The starting design is a 115-residue nanobody (VHH) modelled against a DUF1292 domain-containing protein from Brevibacillus. It sits on the target mainly through CDR2, with help from CDR1, CDR3 and the framework.

Target sequence: MKFYELHDPYYALIKAPDKNEAIKVYTEHVADDDGTLHEEIREVDRDYALVSFSKGSTEDNEKVPIKEILDDFTKDGSAVLLISRELL

Starting nanobody: QVQLQESGGGLVQPGGSLRLSCAASGSISSILFLGWYRQPPGKQREWVATILSTGRRYYADSVKGRFAISRDNAKNTVYLQMNDLKPEDTAVYYCNARRGSRHSWGQGTQVTVSS

A model of the two together, with the target as the first chain:
């Protein structure tokens, strides 16, 4: 499983097997593809993705057990791990 | 389209607690955004809390530390535990499910915090 980051039009961190699936997940849940997503998307290292997810999970000062963060990060299948607060 | 039904509202004294429930008519396990909104009397509906399918939780500043959102995918239910309730928490509370730009709303449950 790989990890992808998009910043425009809205920030998201995505877990997916490949770039095409990551774009599909993004357009289903985050924002429509205006023709730029394959140029904007960046694969990121697993360590970077895990640190980013962990920091995002505690952003609202909610205490989240480390095991819960790891379990959510390692779940099978594609997922949106983080999303811009603008989309809330 | 998932259908949502809220329950658990009522009249409570300041400082009290309530737990709201939202039962969904279908599986919620793949629904990215599940949340709660509220509409105070005479005001616009405002966002309260959201839980992502990954368990990441977001809260409005006005409720942080007092409210806790959770989801039970096996029961297709979203919860809002409301503690240390204040008169300004008085509102109709709506459950919400969102996929992209498509929202599904419940009918709402009244919460009244009265001294």
């Amino acid at each position: 499983m790989k990890f992808y980051e998009l910043h425009d039009p809205y920030y998201a961190l995505i877990k997916a097997p490949d770039k095409n699936e990551a774009i599909k997940v993004y357009t289903e849940h985050v924002a429509d593809d205006d023709g730029t997503l394959h140029e904007e998307i960046r694969e990121v290292d697993r360590d970077y993705a895990l640190v980013s997810f962990s920091k995002g999970s505690t952003e609202d000062n909610e205490k989240v057990p480390i095991k819960e963060i790891l379990d959510d990060f390692t779940k099978d299948g594609s997922a949106v791990l983080l999303i811009s607060r603008e989309l809330l | 389209q998932v259908q949502l039904q809220e329950s658990g509202g009522g009249l409570v004294q300041p400082g009290g607690s309530l737990r709201l429930s939202c039962a969904a008519s279908g599986s919620i396990s793949s629904i990215l955004f599940l949340g709660w909104y509220r509409q105070p009397p005479g005001k616009q509906r405002e966002w309260v809390a959201t839980i992502l399918s990954t368990g990441r939780r977001y809260y409005a500043d006005s409720v942080k530390g007092r409210f806790a959102i959770s989801r039970d995918n096996a029961k297709n239910t979203v919860y809002l535990q409301m503690n240390d309730l204040k008169p300004e928490d008085t509102a109709v509370y709506y459950c919400n499910a969102r996929r992209g730009s498509r929202h599904s709303w419940g009918q709402g449950t009244q919460v009244t915090v009265s001294s």

Numbering runs sequentially along each chain, without an antibody scheme. All the structures and binding effects described here come from computer prediction, and none from laboratory measurement.

The binder's Leu32, Phe33, Leu52 and Thr54 cover a hydrophobic target strand that includes Val80, Leu81 and Ile83, while its Trp47, Thr50 and Tyr58 gather around target Leu88. The binder's Arg56, Arg57 and Lys64 form salt bridges with target Glu59, Glu68 and Asp60, respectively. Every edit below is to the binder and is made on the best design so far.

If Arg57 to Lys is tested, it is predicted to come out about level with the starting design. This CDR2 arginine pairs with target Glu68, and lysine keeps the positive charge. The variant cannot be placed reliably on the target, so the fate of that pairing is unknown. The edit is not kept.

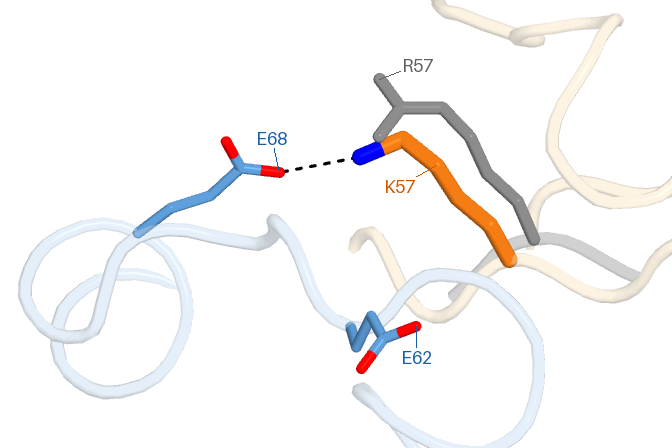
Arg57 to Lys near target Glu62 and Glu68, with the old side chain gray, the new one orange and target residues blue. Only one of the repeated predictions is pictured each time, with dashes for its possible hydrogen bonds; the text counts only contacts that most of the models share.

The binder bearing Phe33 to Val and Tyr58 to Met is expected to stick about as well as the starting design. In CDR1, valine only grazes target Ile83, which phenylalanine rests against. In CDR2, methionine still meets target Leu88 but gives up tyrosine's contact with Arg85 and its hydrogen bond to the Ile83 backbone. New backbone hydrogen bonds from binder Gly100 to target Glu28 and His29 may compensate. Neither edit is kept.

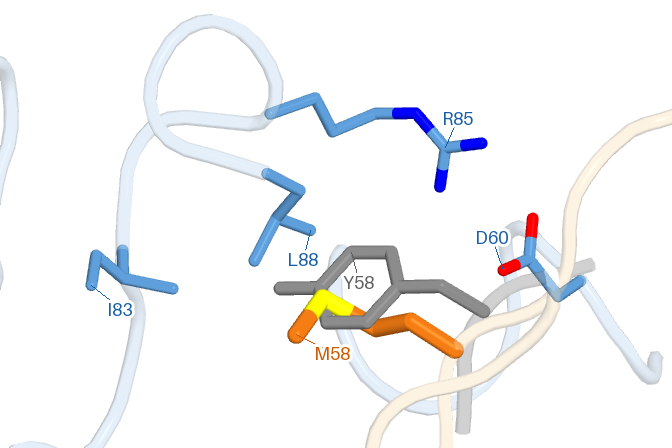
Tyr58 to Met among target Asp60, Ile83, Arg85 and Leu88.

The predicted effect of Tyr58 to Asp on binding is detrimental. No dependable pose emerges, but a short, charged side chain is plausibly a poor replacement for a ring lying against target Leu88, especially with target Asp60 nearby. The starting design stays.

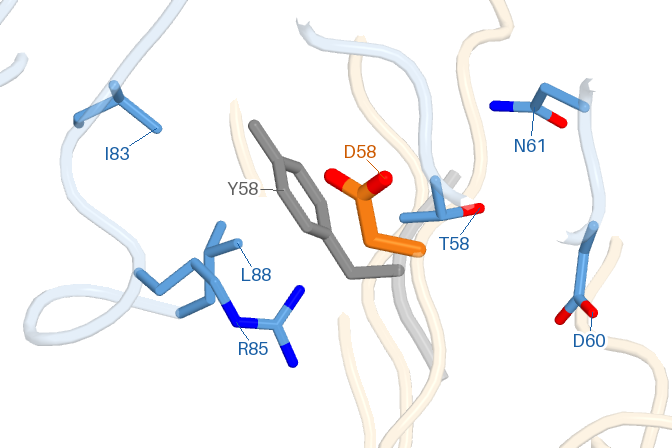
Tyr58 to Asp with target Asp60, Ile83, Arg85 and Leu88.

With Leu32 to Asn and Tyr59 to Ile, the complex is modelled as far tighter than the starting one. In CDR1, asparagine gives up leucine's contact with target Val80 and adds a hydrogen bond to target His29. In CDR2, isoleucine retains the backbone hydrogen bonds to target Asp60 and Arg85 and also leans on Asp60. The binder's Phe33, Trp47 and Leu52 gain contacts with target His29, Arg85 and Val80, respectively, suggesting a snugger overall fit. The credit cannot be divided, and both edits carry forward.

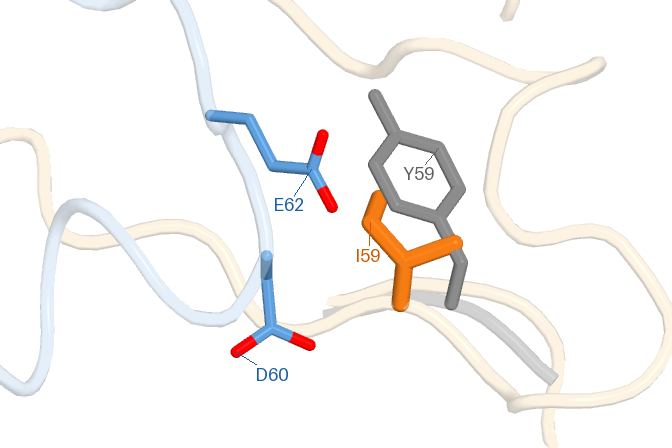
Tyr59 to Ile beside target Asp60 and Glu62.

The variant with Leu52 to Ile and Tyr58 to Gly shows greatly reduced predicted binding. Isoleucine in CDR2 only brushes target Val80, where leucine makes firm contact. Glycine removes the ring lying across target Ile83, Arg85 and Leu88, along with its hydrogen bond. Binder Arg56 also loses a salt bridge to target Asp60, so the loosening appears to spread. Both edits are dropped.

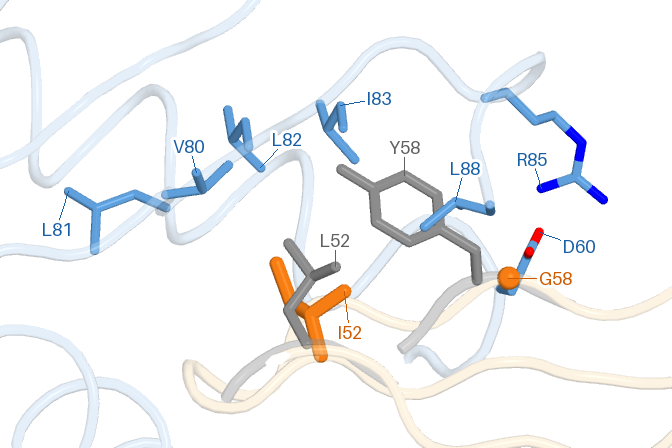
Tyr58 to Gly and Leu52 to Ile along target Val80 to Ile83, with Arg85 and Leu88.

Assessed for binding, the design with Ser53 to Ile and Tyr58 to Phe is predicted to hold far less strongly than the best design so far. The CDR2 serine makes a backbone hydrogen bond to target Lys75, and isoleucine adds bulk there. Phenylalanine lacks the hydroxyl that presumably bonds to the target's Ile83 backbone. Without a trustworthy pose, either edit could be responsible, and neither is kept.

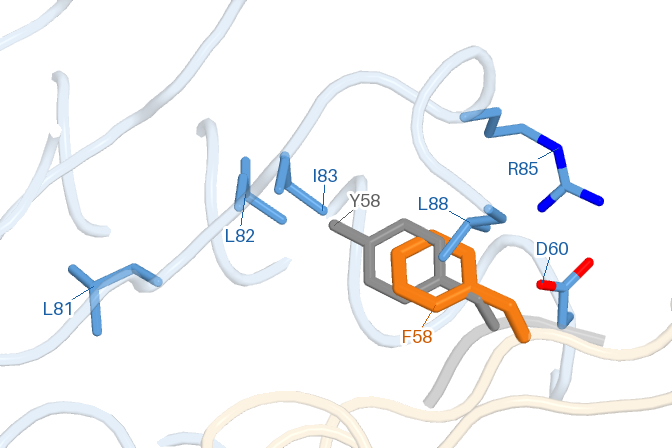
Tyr58 to Phe near target Ile83, Arg85 and Leu88.

If Ile59 to Tyr and Arg99 to Lys are tested together, they should, by prediction, fall behind the best design so far. Tyrosine preserves the interactions with target Asp60 and Arg85. In CDR3, lysine matches arginine's contact with target His29 and its salt bridge to Glu28. The contacts do not explain the decline, and the pair is discarded.

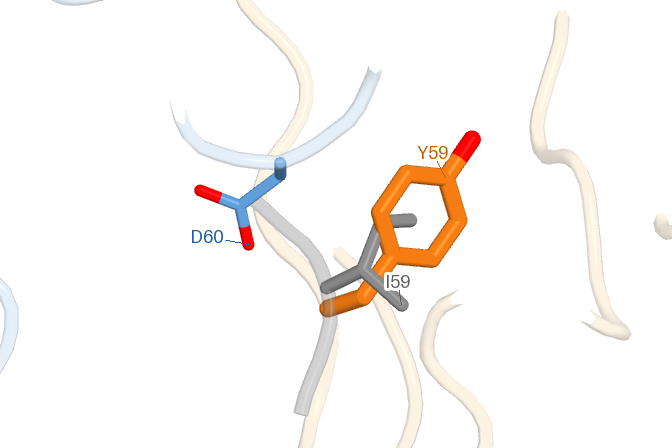
Ile59 to Tyr next to target Asp60.

A binder bearing Gly55 to Tyr and Tyr58 to His is computed to stick much worse than the best design so far. The CDR2 glycine lies at the edge of target Asp72, where a large ring may not fit. Histidine is shorter and more polar than tyrosine and may cover target Ile83 and Leu88 poorly. These are guesses, since the pose is uncertain. Neither edit stays.

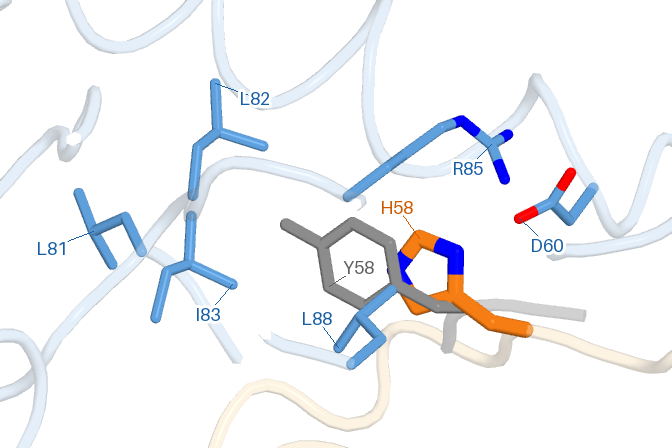
Tyr58 to His with target Ile83, Arg85 and Leu88.

The modelled effect of Thr54 to Val with Ile59 to Tyr is roughly neutral. Valine replaces threonine's hydroxyl with a methyl group and loses the hydrogen bond to the target's Val80 backbone. It keeps target Leu81, reaches Phe53 and makes a backbone hydrogen bond to Lys75. Tyrosine retains its backbone bonds but no longer rests against target Asp60. Gains and losses may cancel, and the best design so far is unchanged.

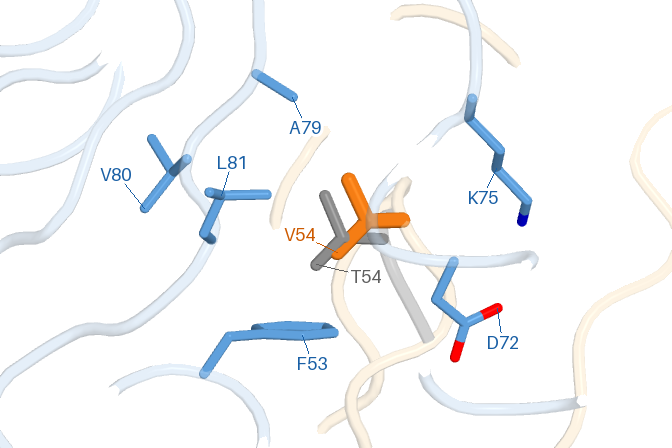
Thr54 to Val among target Phe53, Lys75, Val80 and Leu81.

The complex carrying Tyr58 to Leu and Gly100 to Thr is predicted to be far looser than that of the best design so far. Leucine is hydrophobic but cannot reproduce tyrosine's hydrogen bond to target Ile83. Threonine puts a branched side chain where CDR3 pairs backbone to backbone with target His29. There is no reliable pose to show which matters, and both are set aside.

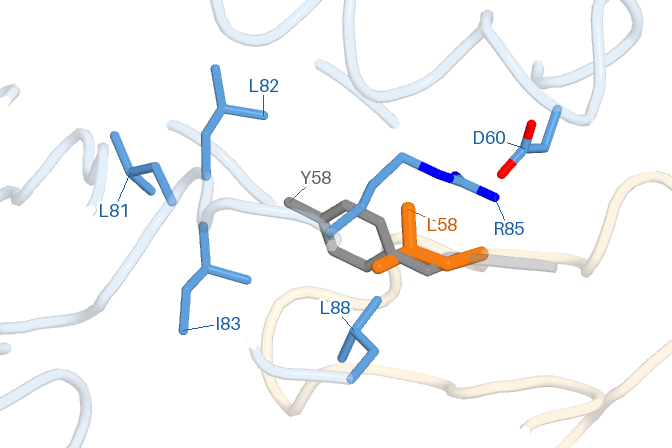
Tyr58 to Leu near target Ile83, Arg85 and Leu88.

The Leu52 to Phe variant shows sharply reduced binding in the prediction. Leucine sits against target Val80, and the variant finds no convincing placement. Taken with the earlier isoleucine design, this suggests the spot needs leucine's shape as well as its hydrophobicity. Leucine stays.

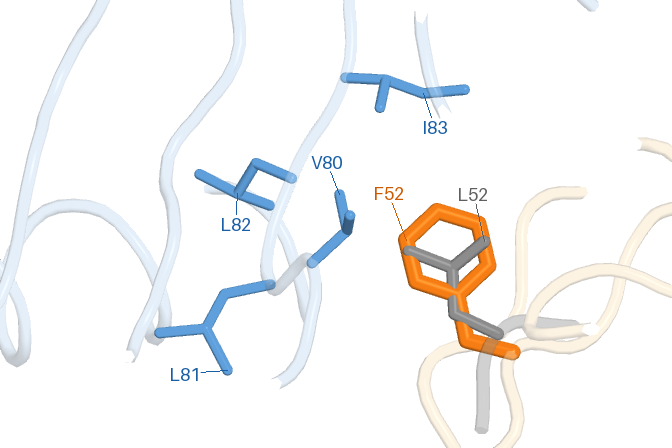
Leu52 to Phe by target Val80, Leu81, Leu82 and Ile83.

When its binding is assessed, the variant with Thr50 to Arg and Arg99 to Phe is expected to bind less strongly than the best design so far. Arginine in CDR2 touches target Leu88 as threonine does. Phenylalanine forfeits the salt bridge to target Glu28 and the contact with His29, and binder Gly100 loses its backbone bond to His29. New contacts elsewhere, including a hydrogen bond from binder Tyr37 to the target's Leu88 backbone, apparently fall short. Neither edit is kept.

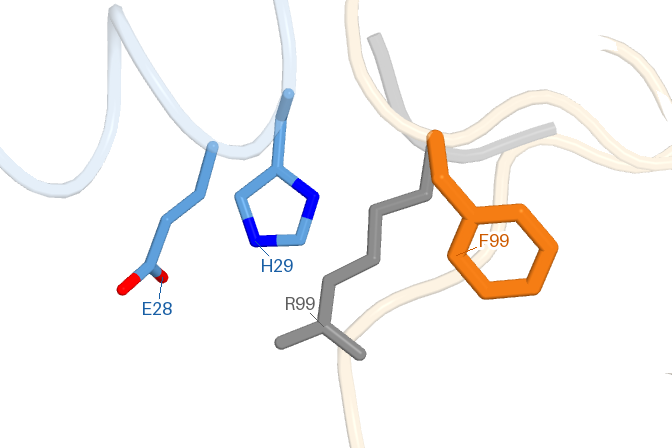
Arg99 to Phe beside target Glu28 and His29.

If Thr54 to Val is tested with Gly100 to Lys, the prediction puts it ahead of the best design so far. Valine again gives up the bond to target Val80, and here meets target Phe53, Asp72 and Leu81. Lysine keeps glycine's backbone pairing with target His29, lies along target Thr27 to Ala31, hydrogen-bonds to the Thr27 backbone and forms a salt bridge with Asp32. That long, charged reach plausibly outweighs the loss of binder Asn32's hydrogen bond to target His29, though its share is not isolated. Both edits carry forward.

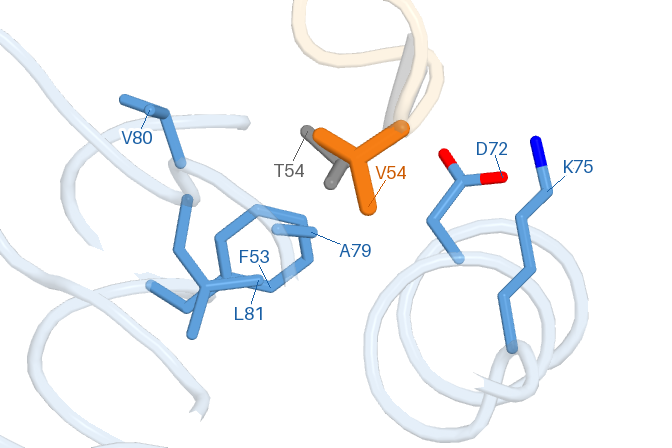
Thr54 to Val with target Phe53, Asp72, Lys75 and Leu81.

The binder now bearing Arg57 to Lys is predicted to stick better than the best design so far. Both side chains form a salt bridge with target Glu68, so the contacts leave the gain unexplained. The same edit is neutral in the starting design, which suggests its value depends on the surrounding sequence. Lysine is kept.

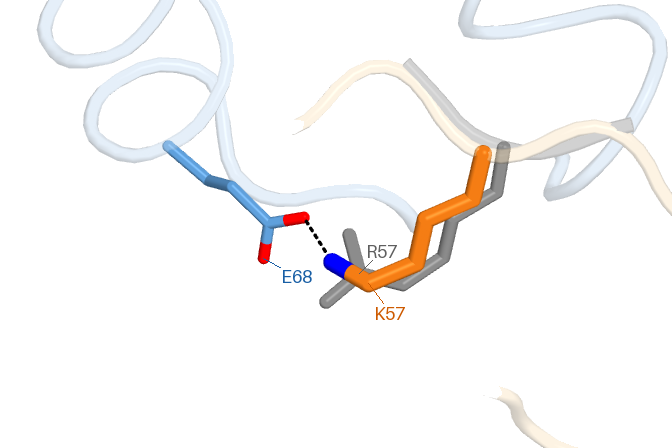
Arg57 to Lys with target Glu68.

The computed effect of Asn32 to Phe with Val54 to Thr is strongly detrimental. Phenylalanine adds target Ile83 to asparagine's contacts with His29 and Val80, but binder Phe33 loses target His29 and binder Leu52 loses target Val80, perhaps through crowding. Threonine regains the bond to the target's Val80 backbone while leaving Asp72 and Leu81. Binder Lys100 also loses its backbone pairing with target His29. Both edits are dropped.

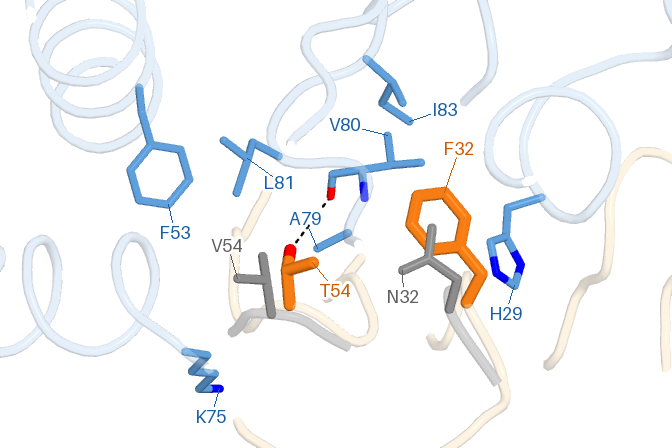
Val54 to Thr and Asn32 to Phe with target His29, Ala79, Val80, Leu81 and Ile83.

With Asn32 to Pro and Arg98 to Lys, the complex is predicted to be tighter than that of the best design so far. Proline stays against target His29, releases Val80 and may stiffen CDR1. In CDR3, lysine only skims target Leu87, and arginine is similarly peripheral. Binder Arg99 gains a hydrogen bond to target His29, and binder Arg56 no longer sits close to the like-charged target Arg85, so the benefit may be indirect. Both edits carry forward.

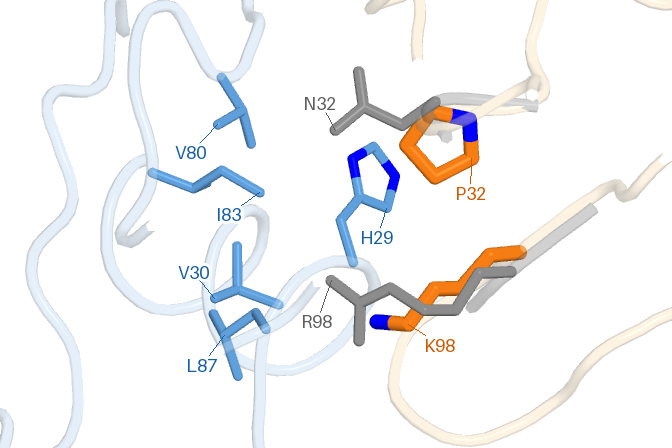
Asn32 to Pro and Arg98 to Lys with target His29, Val30, Val80 and Leu87.

The variant with Val54 to Thr alone shows a large fall in predicted binding. Threonine keeps the backbone bond to target Lys75 and the contact with Leu81, and even adds Ala79, so the contacts do not account for the drop. One possibility is that, in this background, a hydroxyl is costly to bury beside hydrophobic residues. Valine stays.

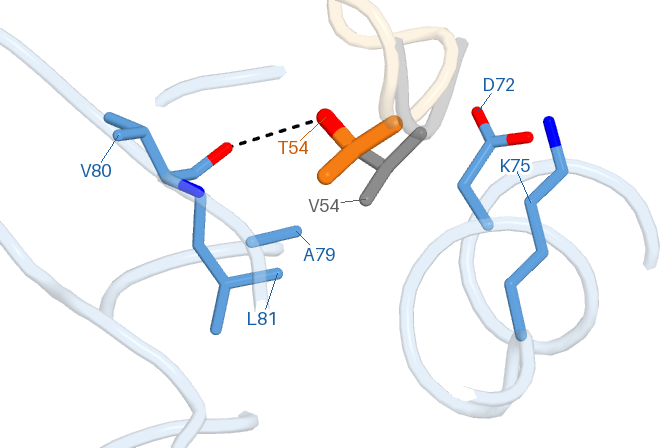
Val54 to Thr near target Lys75, Ala79, Val80 and Leu81.

Assessed against the target, the design with Tyr58 to Gly and Lys100 to Phe is expected to bind far less strongly than the best design so far. Glycine removes the ring over target Ile83, Arg85 and Leu88, and phenylalanine cannot form lysine's salt bridge to target Asp32. No credible pose results, and the two effects cannot be separated. Neither edit is kept.

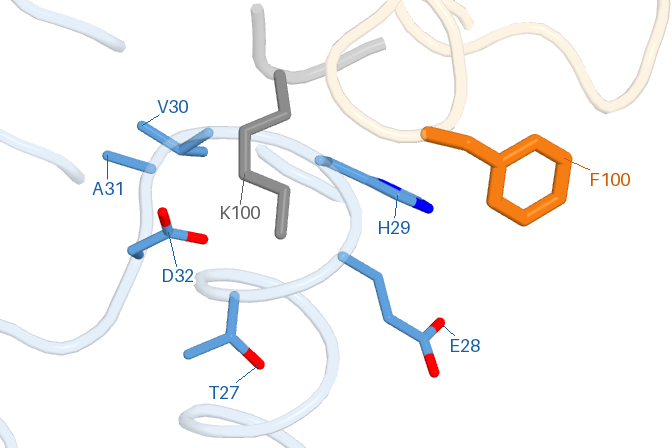
Lys100 to Phe, laid onto the earlier design's pose, with target Thr27 to Asp32.

The best design overall carries Leu32 to Pro, Thr54 to Val, Arg57 to Lys, Tyr59 to Ile, Arg98 to Lys and Gly100 to Lys. It is predicted to bind far better than the start, with a confidently modelled interface.

Final nanobody: QVQLQESGGGLVQPGGSLRLSCAASGSISSIPFLGWYRQPPGKQREWVATILSVGRKYIADSVKGRFAISRDNAKNTVYLQMNDLKPEDTAVYYCNAKRKSRHSWGQGTQVTVSS

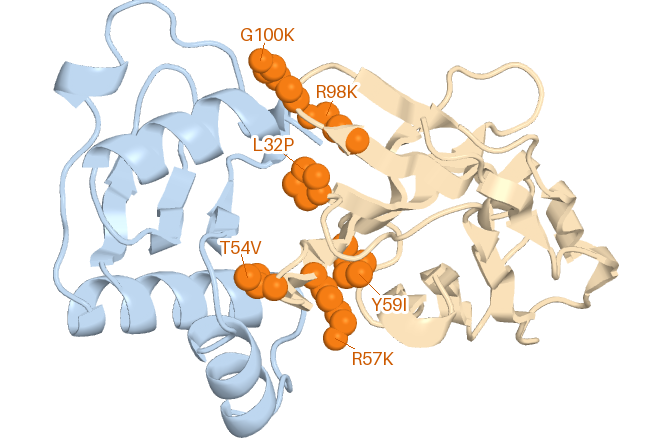
The whole final complex, with the target pale blue, the binder pale orange and side chains that differ from the start as orange spheres.

The predictions favor a binder that covers the target's hydrophobic strand with well-fitted side chains: leucine at binder position 52 against Val80, valine at 54 against Leu81, and tyrosine at 58 across Ile83, Arg85 and Leu88. Binder Phe33 and Trp47 extend that cover, and Ile59 anchors through its backbone to target Asp60 and Arg85.

Around this core, the predictions favor positive charges facing the target's acidic residues: Arg56 toward Asp60, Lys57 toward Glu68 and Lys100 toward Asp32. Target His29 is best served by the binder's compact Pro32, its Arg99 and the backbone at position 100, although that evidence comes from paired edits.

The clearest things to avoid are phenylalanine at binder position 52, aspartate at 58 and, in the improved background, threonine at 54. More broadly, every design that replaces Tyr58 fares worse except the one with methionine, which only draws level, so the predictions favor leaving that tyrosine in place.